The target is RraB from Bacillales, annotated as an inhibitor of ribonuclease E; the chain used here may be a single domain of it.

Target sequence: MSETIEELRQRESLDLETINALKKEGSNFEKEHYLEHYFFLKTESSIEEIARRLNDMGYDLYEPNLVEEDQQELFMFKVAKKCFIEPDMIFETTKYLTELAIQFGGSASCYDGWETQVIK

The starting binder is an antibody Fv: VH: QVQLVQSGAEVRKPGASVTVSCKTSGYELAFQEIVWVRQAPGQGLEWMGVIRLKSGRKYFAQKFKGRVTLTRDTSTSTVFMELSSLRSDDTAIYYCARDPRSGGGAGGDPGDIFWGQGTLVTVSS VL: DIVMTQSPLSLPVTPGEAASISCRSSQSHGFVFFIKPVDWYLQKPGQSPQLLIYLTSHKATGVPHRFSGSGSGTEFTLKISRVEAEDVGVYYCMQDTHNATFGQGTKVEIK

Predicted starting complex, target first:
């Protein structure tokens, strides 16, 4: 299944919010930023499928940790990569990660967005 | 520059609750994780929990689950840790800290680590 | 929660001597390419902890070259190539996923 129009709209809006917050804080967009992306997944199988694909794309893959959220055990799985921050590139990245979340995690909400540090 | 300033020392009786505040300055809260760590007298460091300030997501060590509450007030740039149902073995110095791993991965150095000055909480009858 | 077990718990050293502290994680996933976010902290007497090493092997800003970190799987090591008097204190390893845990600490002191 693919992202709904509403999910796409929300995802891109959140991406823009993060980009605009970085601009407001004076981050230097001429430098690469290390973007950390978060997945919350129910099974080790989902982690393995996503990890294999992202390893091939040059992501740093952090060891998953079991967490409890809303009385449910989930794996938190962080992946990260350096990139330049340009809106269209970010939209393509988060779209792909959301598609992996849908395909292997069962819903778009298994991808929990991204963060990075302000670089002056 | 980033600073974390904590509220002052507290004395409480067993069974009560305590709230320690951690005010941050000089850094955008939306891009930080704030960690809480404690250290009982003569003991090692003990990780309690973390709040991701952008999403509001919170994670706790199993030992403190159900007794610790982390909240934030973005208008005052302040994070709060409440520990409930206090026991005498909760006597410790409580620290807040900026998590240095955010944005600092394998391709670069982390930003500076910033620890609060610590807050002594004494639990006695 | 992942348990981090440090060894030794007490480490008397002579200045100029090398020192090595190990830390073992109770958890290892089968995915050998995962980065294990293990940090090392030093708490000098009367001070807040300070970060020395992050992501197993990366030195934090301002940390002297004599400190190095390494590790893989469940085994992690902090090395001090030539201990100086200012290096006394308690060293902690910490695994750092969102449910982080500290080791018990290793007290390094001059003998």
């Amino acid at each position: 299944m693919s992202e709904t129009i509403e999910e796409l709209r929300q995802r891109e809006s959140l991406d823009l919010e993060t980009i605009n917050a970085l601009k407001k804080e004076g981050s230097n967009f001429e430098k690469e930023h290390y973007l950390e992306h978060y997945f919350f997944l129910k099974t080790e199988s989902s982690i393995e499928e996503i990890a294999r694909r992202l390893n091939d794309m040059g992501y740093d893959l952090y060891e998953p940790n079991l967490v409890e959220e809303d009385q449910q055990e989930l794996f938190m799985f962080k992946v990260a990569k350096k990139c330049f921050i340009e809106p269209d590139m970010i939209f393509e990245t988060t779209k792909y990660l959301t598609e992996l979340a849908i395909q292997f995690g069962g819903s778009a909400s298994c991808y929990d967005g991204w963060e990075t540090q302000v670089i002056k | 520059q980033v600073q974390l300033v904590q509220s002052g020392a507290e004395v409480r009786k067993p069974g009560a609750s305590v709230t320690v505040s951690c005010k941050t300055s000089g850094y955008e809260l939306a891009f930080q994780e704030i960690v809480w760590v404690r250290q009982a007298p003569g003991q090692g460091l003990e990780w309690m929990g973390v709040i991701r300030l952008k999403s509001g997501r919170k994670y706790f060590a199993q030992k403190f689950k159900g007794r610790v509450t982390l909240t934030r007030d973005t208008s005052t740039s302040t994070v709060f840790m409440e520990l409930s149902s206090l026991r005498s073995d909760d006597t410790a110095i409580y620290y807040c800290a900026r998590d240095p791993r955010s944005g600092g991965g394998a391709g670069g150095d982390p930003g500076d680590i910033f620890w609060g000055q610590g807050t002594l909480v004494t639990v006695s009858s | 929660d992942i348990v981090m077990t440090q060894s030794p718990l007490s480490l008397p050293v002579t200045p100029g001597e090398a020192a090595s502290i190990s830390c073992r994680s109770s958890q290892s996933h089968g995915f050998v390419f995962f980065i294990k976010p293990v940090d090392w902290y030093l708490q000098k007497p009367g001070q807040s902890p300070q970060l020395l090493i992050y992501l197993t092997s990366h030195k934090a800003t301002g940390v002297p070259h004599r400190f190095s970190g390494s590790g893989s799987g469940t085994e992690f090591t902090l090395k001090i190539s030539r201990v100086e008097a200012e290096d006394v204190g308690v060293y902690y390893c910490m695994q750092d996923t969102h449910n982080a845990t500290f080791g018990q600490g290793t007290k390094v002191e001059i003998k």

The site is broad and rich in acidic residues. It covers strands bearing Tyr38, Phe40, Glu69, Asp112 and Glu115, the loop from Asp60 to Pro64, and parts of the flanking helices. Binder residues are labelled VH or VL and numbered sequentially along each chain; unlabelled numbered residues are the target's. All structures and binding effects here are model predictions, not experimental findings. Each variant is built on and compared with the incumbent, the best design so far.

## Variant 1: VH Y59V

VH Tyr59, in CDR-H2, rests against Phe40 and Val67. Swapping it for valine is predicted to be neutral, and the starting design stays. The variant's pose is too uncertain to read, so this is weak evidence that the ring is dispensable.

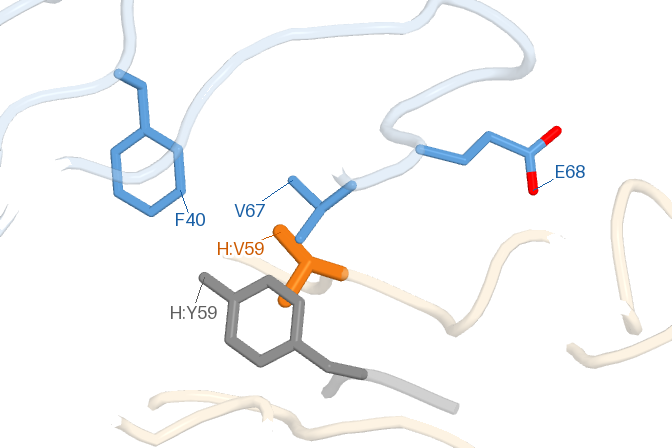
VH Y59V near Phe40, Val67 and Glu68, with the old side chain gray, the new one orange and target residues blue. These views use one predicted model apiece and draw its polar contacts as dashes; the text follows the consensus of the predictions, so the two can differ.

## Variant 2: VL L55K

VL Leu55, in CDR-L2, lies against Tyr62. Lysine is expected neither to help nor to hurt, and is not kept. It only grazes Tyr34 and Tyr62, the pose shifts, and VH Lys54 loses its hydrogen bond to the Trp114 backbone. The added charge finds no acidic partner.

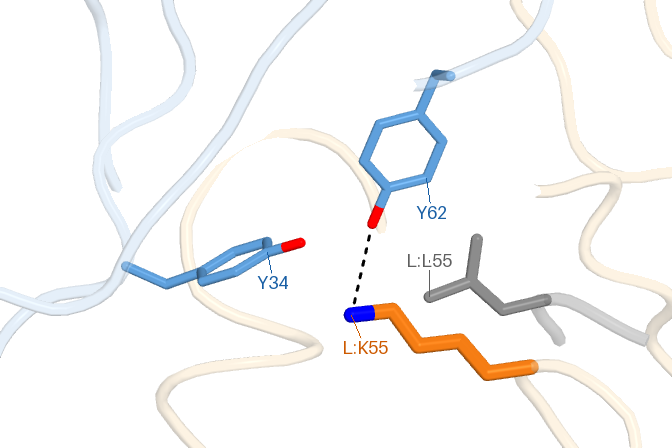
VL L55K beside Tyr34 and Tyr62.

## Variant 3: VH R101P

VH Arg101, in CDR-H3, just brushes Glu36. With proline, the Fv is predicted to bind far better and becomes the incumbent. The ring settles against Glu115 and Thr116. Elsewhere, VH Glu28 pairs with Lys24, while VH Arg57 adds packing against Glu69 and a hydrogen bond to the Ser109 backbone. Proline restricts the backbone, so it may hold the loop in a shape that seats the whole VH better.

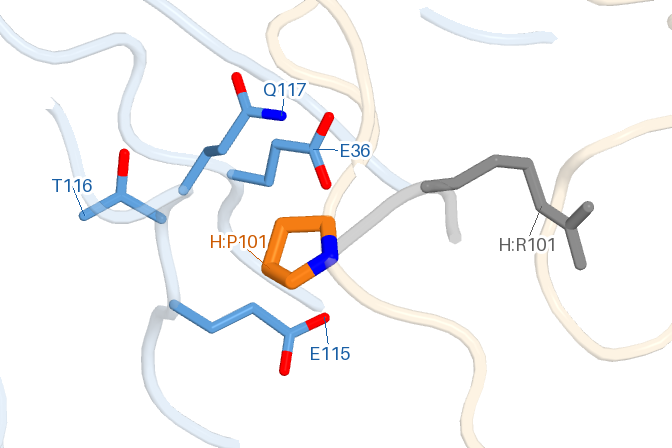
VH R101P with Glu36, Glu115, Thr116 and Gln117, the old binder overlaid on the new pose.

## Variant 4: VH E28S and G108T, VL F33L and T97L

VH Glu28 forms a salt bridge with Lys24, and VH Gly108 skims Gln117. VL Phe33 leans on Leu61, while VL Thr97 lightly touches Glu63 and Asn65. The combination is predicted to be beneficial, and all four swaps carry forward.

VH Thr108 now meets Ile119, whereas VH Ser28 and VL Leu33 make only glancing contacts and VL Leu97 no lasting one. VH Pro101 also reaches Gln117, VL His29 meets Glu44, and VL Asp96 pairs with Lys78. The gain may be partly indirect, and no single swap can claim it.

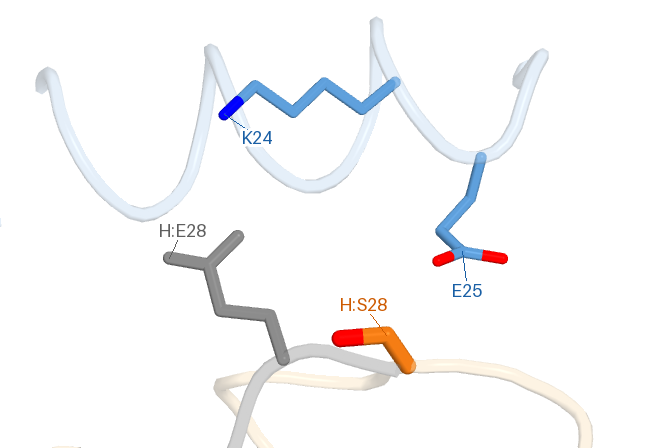
VH E28S near Lys24 and Glu25.

## Variant 5: VH L29D

VH Leu29, in CDR-H1, has no persistent contact with the target. The swap is predicted to be neutral and is set aside. Aspartate is equally disengaged, which probably explains the indifference, although VL His29 loses its packing against Glu44.

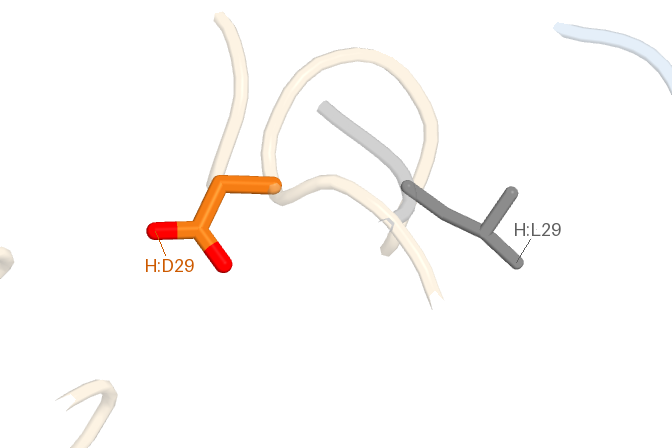
VH L29D, the old binder overlaid on the new pose, with no target residue close enough to draw.

## Variant 6: VH R57Y

VH Arg57 lies against Phe40, forms salt bridges with Glu69 and Asp112, and hydrogen-bonds to the Ser109 backbone. Tyrosine is expected to hurt badly, so arginine stays. The ring still touches Phe40 and Glu69, but the charge pairing and backbone bond disappear. VH Arg52, Phe60 and Gln62 also lose hydrogen bonds, despite some gains elsewhere. Packing alone apparently cannot replace a cation between these carboxylates.

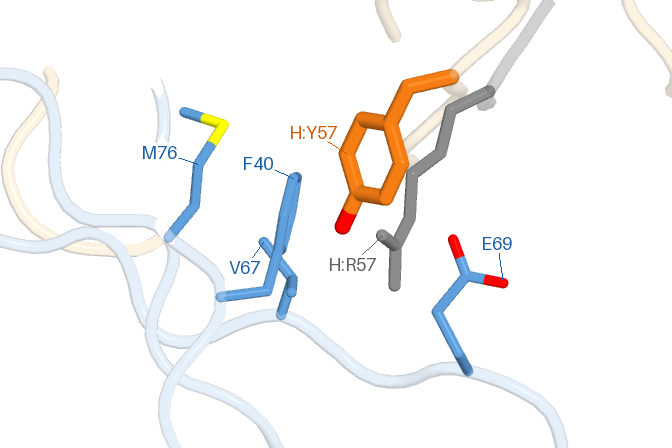
VH R57Y among Phe40, Val67, Glu69 and Met76, the old binder overlaid on the new pose.

## Variant 7: VH S28N, R52V and Y59W, VL D96Q

VH Ser28 brushes Glu25, and VH Tyr59 covers Phe40 and Val67. VH Arg52 sits against Tyr38 and Phe40 while binding both the carboxylate and backbone of Asp112. VL Asp96 pairs with Lys78. This variant is predicted to bind far worse and is dropped.

VH Trp59 extends to Met76 and VH Asn28 remains peripheral, but VH Val52 loses hold of the target and VL Gln96 merely skims Tyr62 and Lys78. The lost charge pairs are plausible causes, though the swaps cannot be separated here.

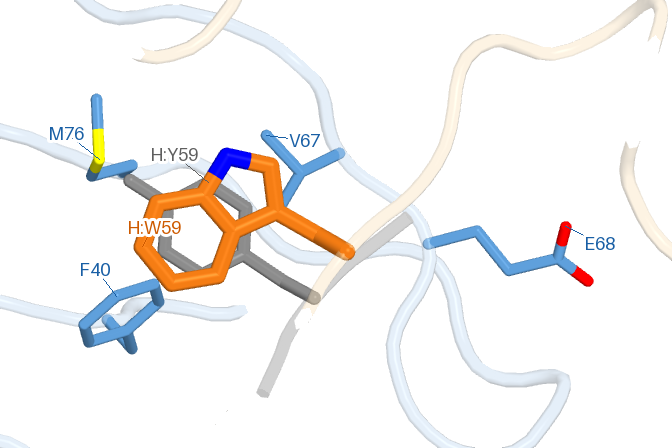
VH Y59W with Phe40, Val67, Glu68 and Met76.

## Variant 8: VH R52H, R57K and D109Q, VL F34L

VH Arg52 and Arg57 converge on Asp112, and the backbone of VH Asp109 bonds to Gln117. VL Phe34 nestles among Leu61, Tyr62, Glu63, Pro64 and Phe77. Together the swaps are predicted to be strongly deleterious, and the incumbent stands. No reliable pose emerges. Disturbing the arginines and the aromatic patch at once may be too much, but the blame cannot be divided.

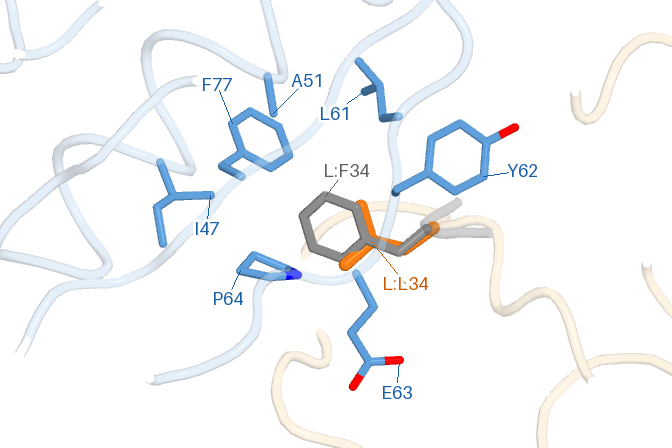
VL F34L amid Ala51, Leu61, Tyr62, Pro64 and Phe77.

## Variant 9: VL N99G

VL Asn99, in CDR-L3, presses against Asn65. Glycine is expected to help, and this variant takes over as incumbent. It only brushes Asn65 and Val67, while the VH Gly66 backbone gains a hydrogen bond to Glu68 and VL His29 loses packing against Glu44. Removing the side chain may let the Fv settle more comfortably along this strand, though the contacts alone do not establish that.

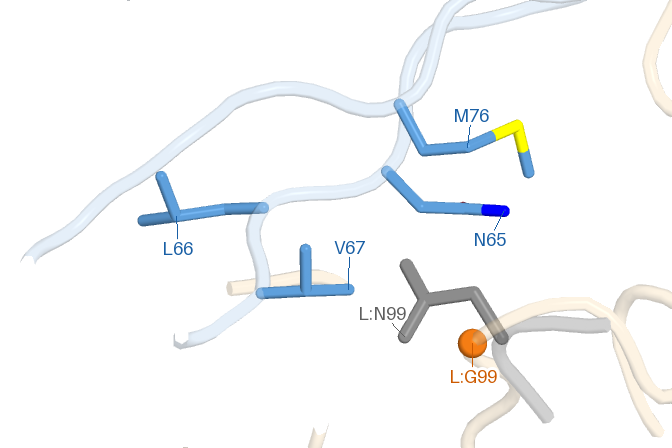
VL N99G beside Asn65, Leu66, Val67 and Met76.

## Variant 10: VH K54Q

VH Lys54 hydrogen-bonds to Thr18 and the Trp114 backbone. The swap is predicted to be neutral and is not adopted. Glutamine keeps the Thr18 bond and trades Trp114 for the Leu14 backbone, while VH Glu33 gains a bond to Tyr38. The positive charge seems unnecessary here.

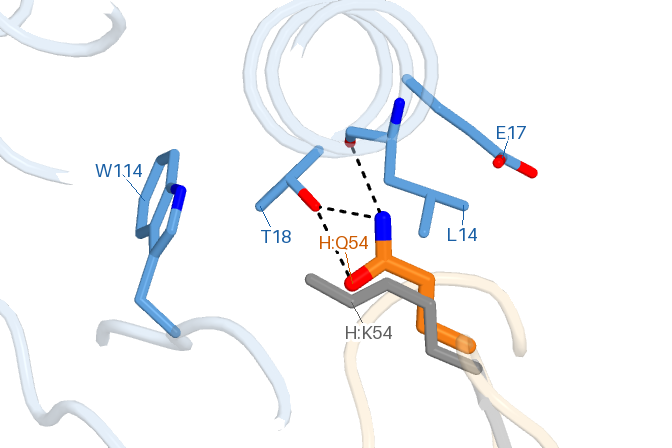
VH K54Q with Leu14, Glu17, Thr18 and Trp114.

## Variant 11: VH G103S, VL F31G, F34Y and K36P

VH Gly103 hovers by Tyr34, Glu36 and Gln117. In CDR-L1, VL Phe31 rests on Glu48, VL Phe34 fills the patch between Ala51, Pro64 and Phe77, and VL Lys36 pairs with Glu63. The set is expected to hurt greatly and is discarded.

VL Tyr34 keeps the same neighbours and VH Ser103 stays marginal, but VL Gly31 disengages and VL Pro36 cannot form the salt bridge. The pose shifts. Those losses could be responsible, as could placing a hydroxyl in a largely nonpolar patch.

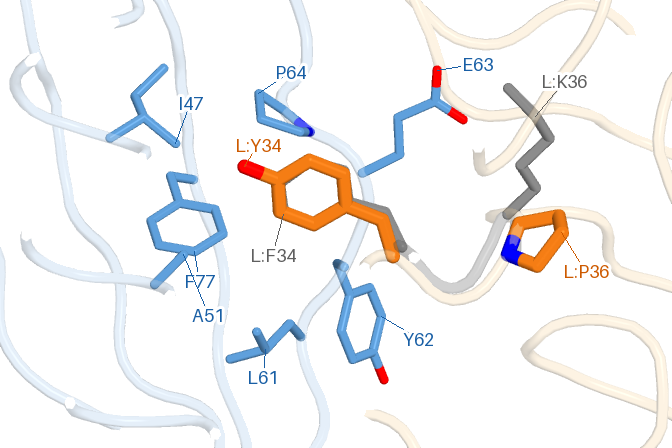
VL F34Y and K36P with Leu61, Tyr62, Glu63, Pro64 and Phe77.

## Variant 12: VH K54S

The incumbent still has VH Lys54 bonded to Thr18 and Trp114. Serine is predicted to bind about as well, and lysine is retained. The short side chain gives up those bonds and just reaches Leu14, while VH Ser28, Phe31 and Glu33 pick up contacts. Taken with the glutamine result, this suggests the lysine's bonds are worth little or are easily offset.

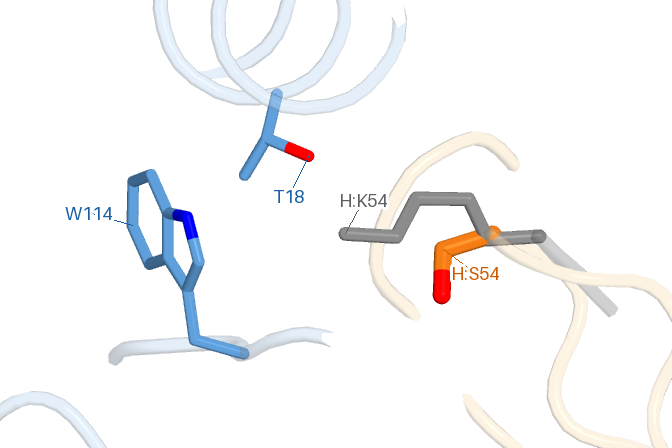
VH K54S near Thr18 and Trp114.

## Variant 13: VH F31I and G104L, VL H29F and F31G

VH Phe31 lies on Ala21 and Glu25, and VH Gly104 skims Tyr34 and Glu36. VL His29 bonds to Glu44 and touches Glu63 and Pro64, while VL Phe31 rests on Glu48. The variant is predicted to bind worse and is not kept.

VL Phe29 extends its packing to Ile47 and Phe75 but gives up the hydrogen bond. None of the other new residues holds a contact. Losing the phenylalanines that lie against the helices may outweigh the added packing.

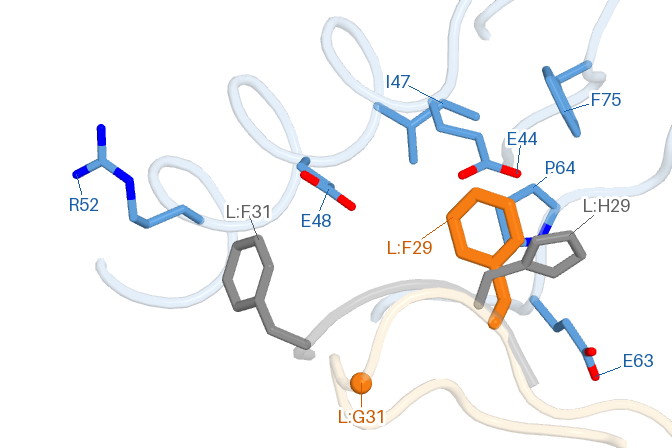
VL H29F and F31G with Glu44, Ile47, Glu48, Pro64 and Phe75.

## Variant 14: VH E33R and G103A, VL F31S and D96S

VH Glu33 sits close to the like-charged Glu115, and VH Gly103 is at the edge of contact near Glu36. VL Phe31 touches Glu48, and VL Asp96 pairs with Lys78. These swaps are predicted to be deleterious, leaving the incumbent in place.

VH Arg33 forms a salt bridge with Glu115 and hydrogen-bonds to Tyr38, while VH Ala103 remains marginal. However, VL Ser31 scarcely reaches Glu48 and VL Ser96 lets go of Lys78. The charge reversal looks chemically sensible, but its own effect is unknown.

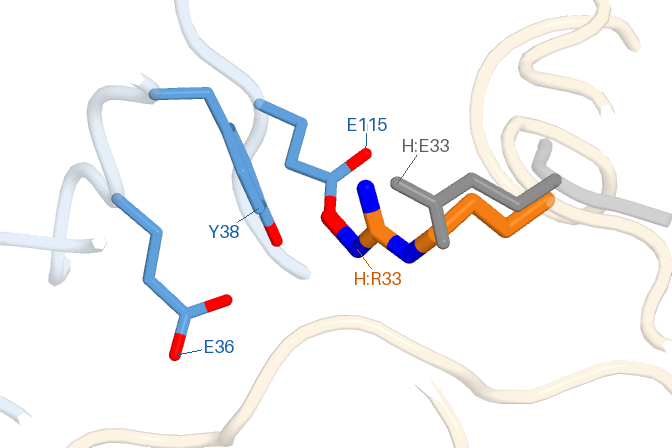
VH E33R with Glu36, Tyr38 and Glu115.

## Variant 15: VH R52K

VH Arg52 lies against Tyr38 and Phe40 and grips Asp112 through both side chain and backbone. With lysine, the Fv is predicted to bind far worse, so arginine remains. Lysine bonds to Tyr38 and pairs with Glu115, abandoning Asp112 and Phe40. VH Gln62 and Gly66 also lose their hydrogen bonds. Charge alone is evidently insufficient: the reach and flat, multi-donor guanidinium of arginine probably matter.

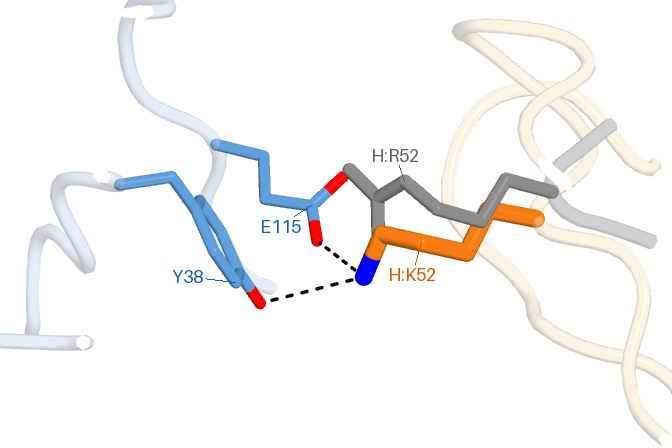
VH R52K with Tyr38 and Glu115, the old binder overlaid on the new pose.

## Variant 16: VH P101L

VH Pro101 sits against Glu115 and Thr116. Leucine is expected to hurt and is rejected. It leaves those residues and only grazes Glu36, while the VH Ser102 backbone loses its bond to Glu36 and VL Gln95 its bond to Asn65. A nonpolar side chain alone does not seem to reproduce proline's fit.

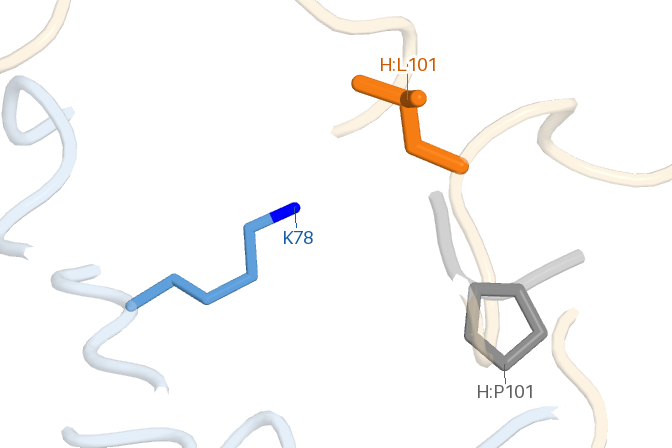
VH P101L with Lys78, the old binder overlaid on the new pose.

## Variant 17: VH P101Y

This swap again replaces the VH proline that touches Glu115 and Thr116. Tyrosine is predicted to bind worse, and proline stays. The aromatic ring lies against Glu36 instead, and new contacts from VH Glu33 and VL His29 do not compensate. Arginine, leucine and tyrosine all end up by Glu36, which supports a role for proline's compact, constrained shape.

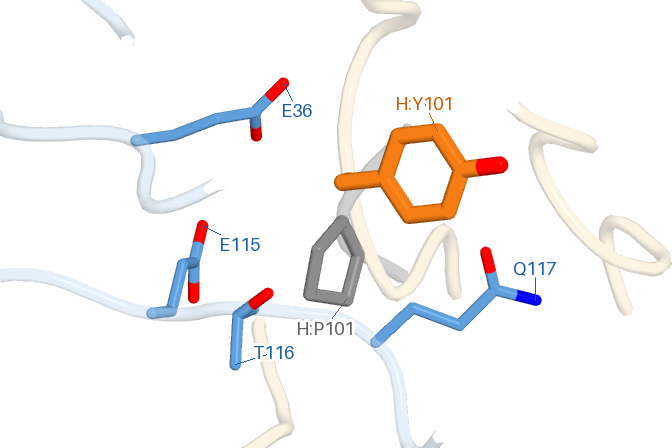
VH P101Y with Glu36, Glu115, Thr116 and Gln117.

## The resulting design

The overall best is variant 9, carrying VH E28S, R101P and G108T with VL F33L, T97L and N99G. It is predicted to bind far better than the start, with a confidently modelled interface.

Final sequence: VH: QVQLVQSGAEVRKPGASVTVSCKTSGYSLAFQEIVWVRQAPGQGLEWMGVIRLKSGRKYFAQKFKGRVTLTRDTSTSTVFMELSSLRSDDTAIYYCARDPPSGGGAGTDPGDIFWGQGTLVTVSS VL: DIVMTQSPLSLPVTPGEAASISCRSSQSHGFVLFIKPVDWYLQKPGQSPQLLIYLTSHKATGVPHRFSGSGSGTEFTLKISRVEAEDVGVYYCMQDLHGATFGQGTKVEIK

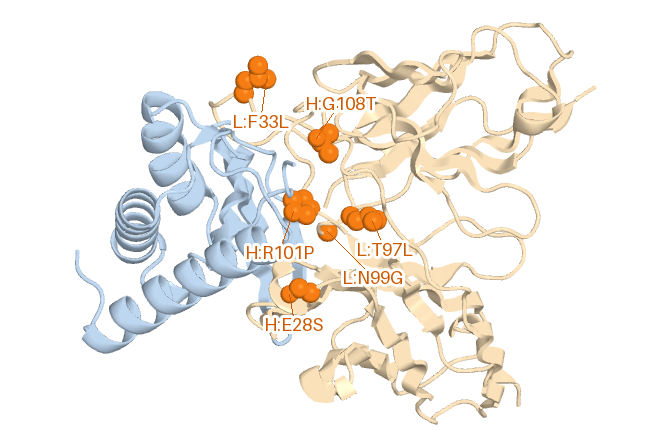
The final complex, with the target pale blue, the binder pale orange and side chains that differ from the start as orange spheres.

## What this target wants

The predictions most clearly favor arginine at VH 52 and VH 57, both lying against Phe40 and pairing with Asp112, with VH 57 also reaching Glu69. They favor proline at VH 101, against Glu115 and Thr116, and glycine over asparagine at VL 99. VH 54 tolerates other polar residues, and single swaps at VH 29 and VL 55 make little predicted difference.

The model also favors keeping VL Phe34 in its nonpolar patch, VH Phe31 and VL Phe31 against the helices, and the salt bridges from VL Lys36 to Glu63 and VL Asp96 to Lys78. That evidence is weaker, because these positions change only in combinations.

The swaps to avoid, on these predictions, are lysine at VH 52, tyrosine at VH 57 and bulky replacements for VH Pro101. Positive charge appears useful on this acidic surface where its geometry fits particular carboxylates, and a new local contact is no guarantee of a better predicted interface.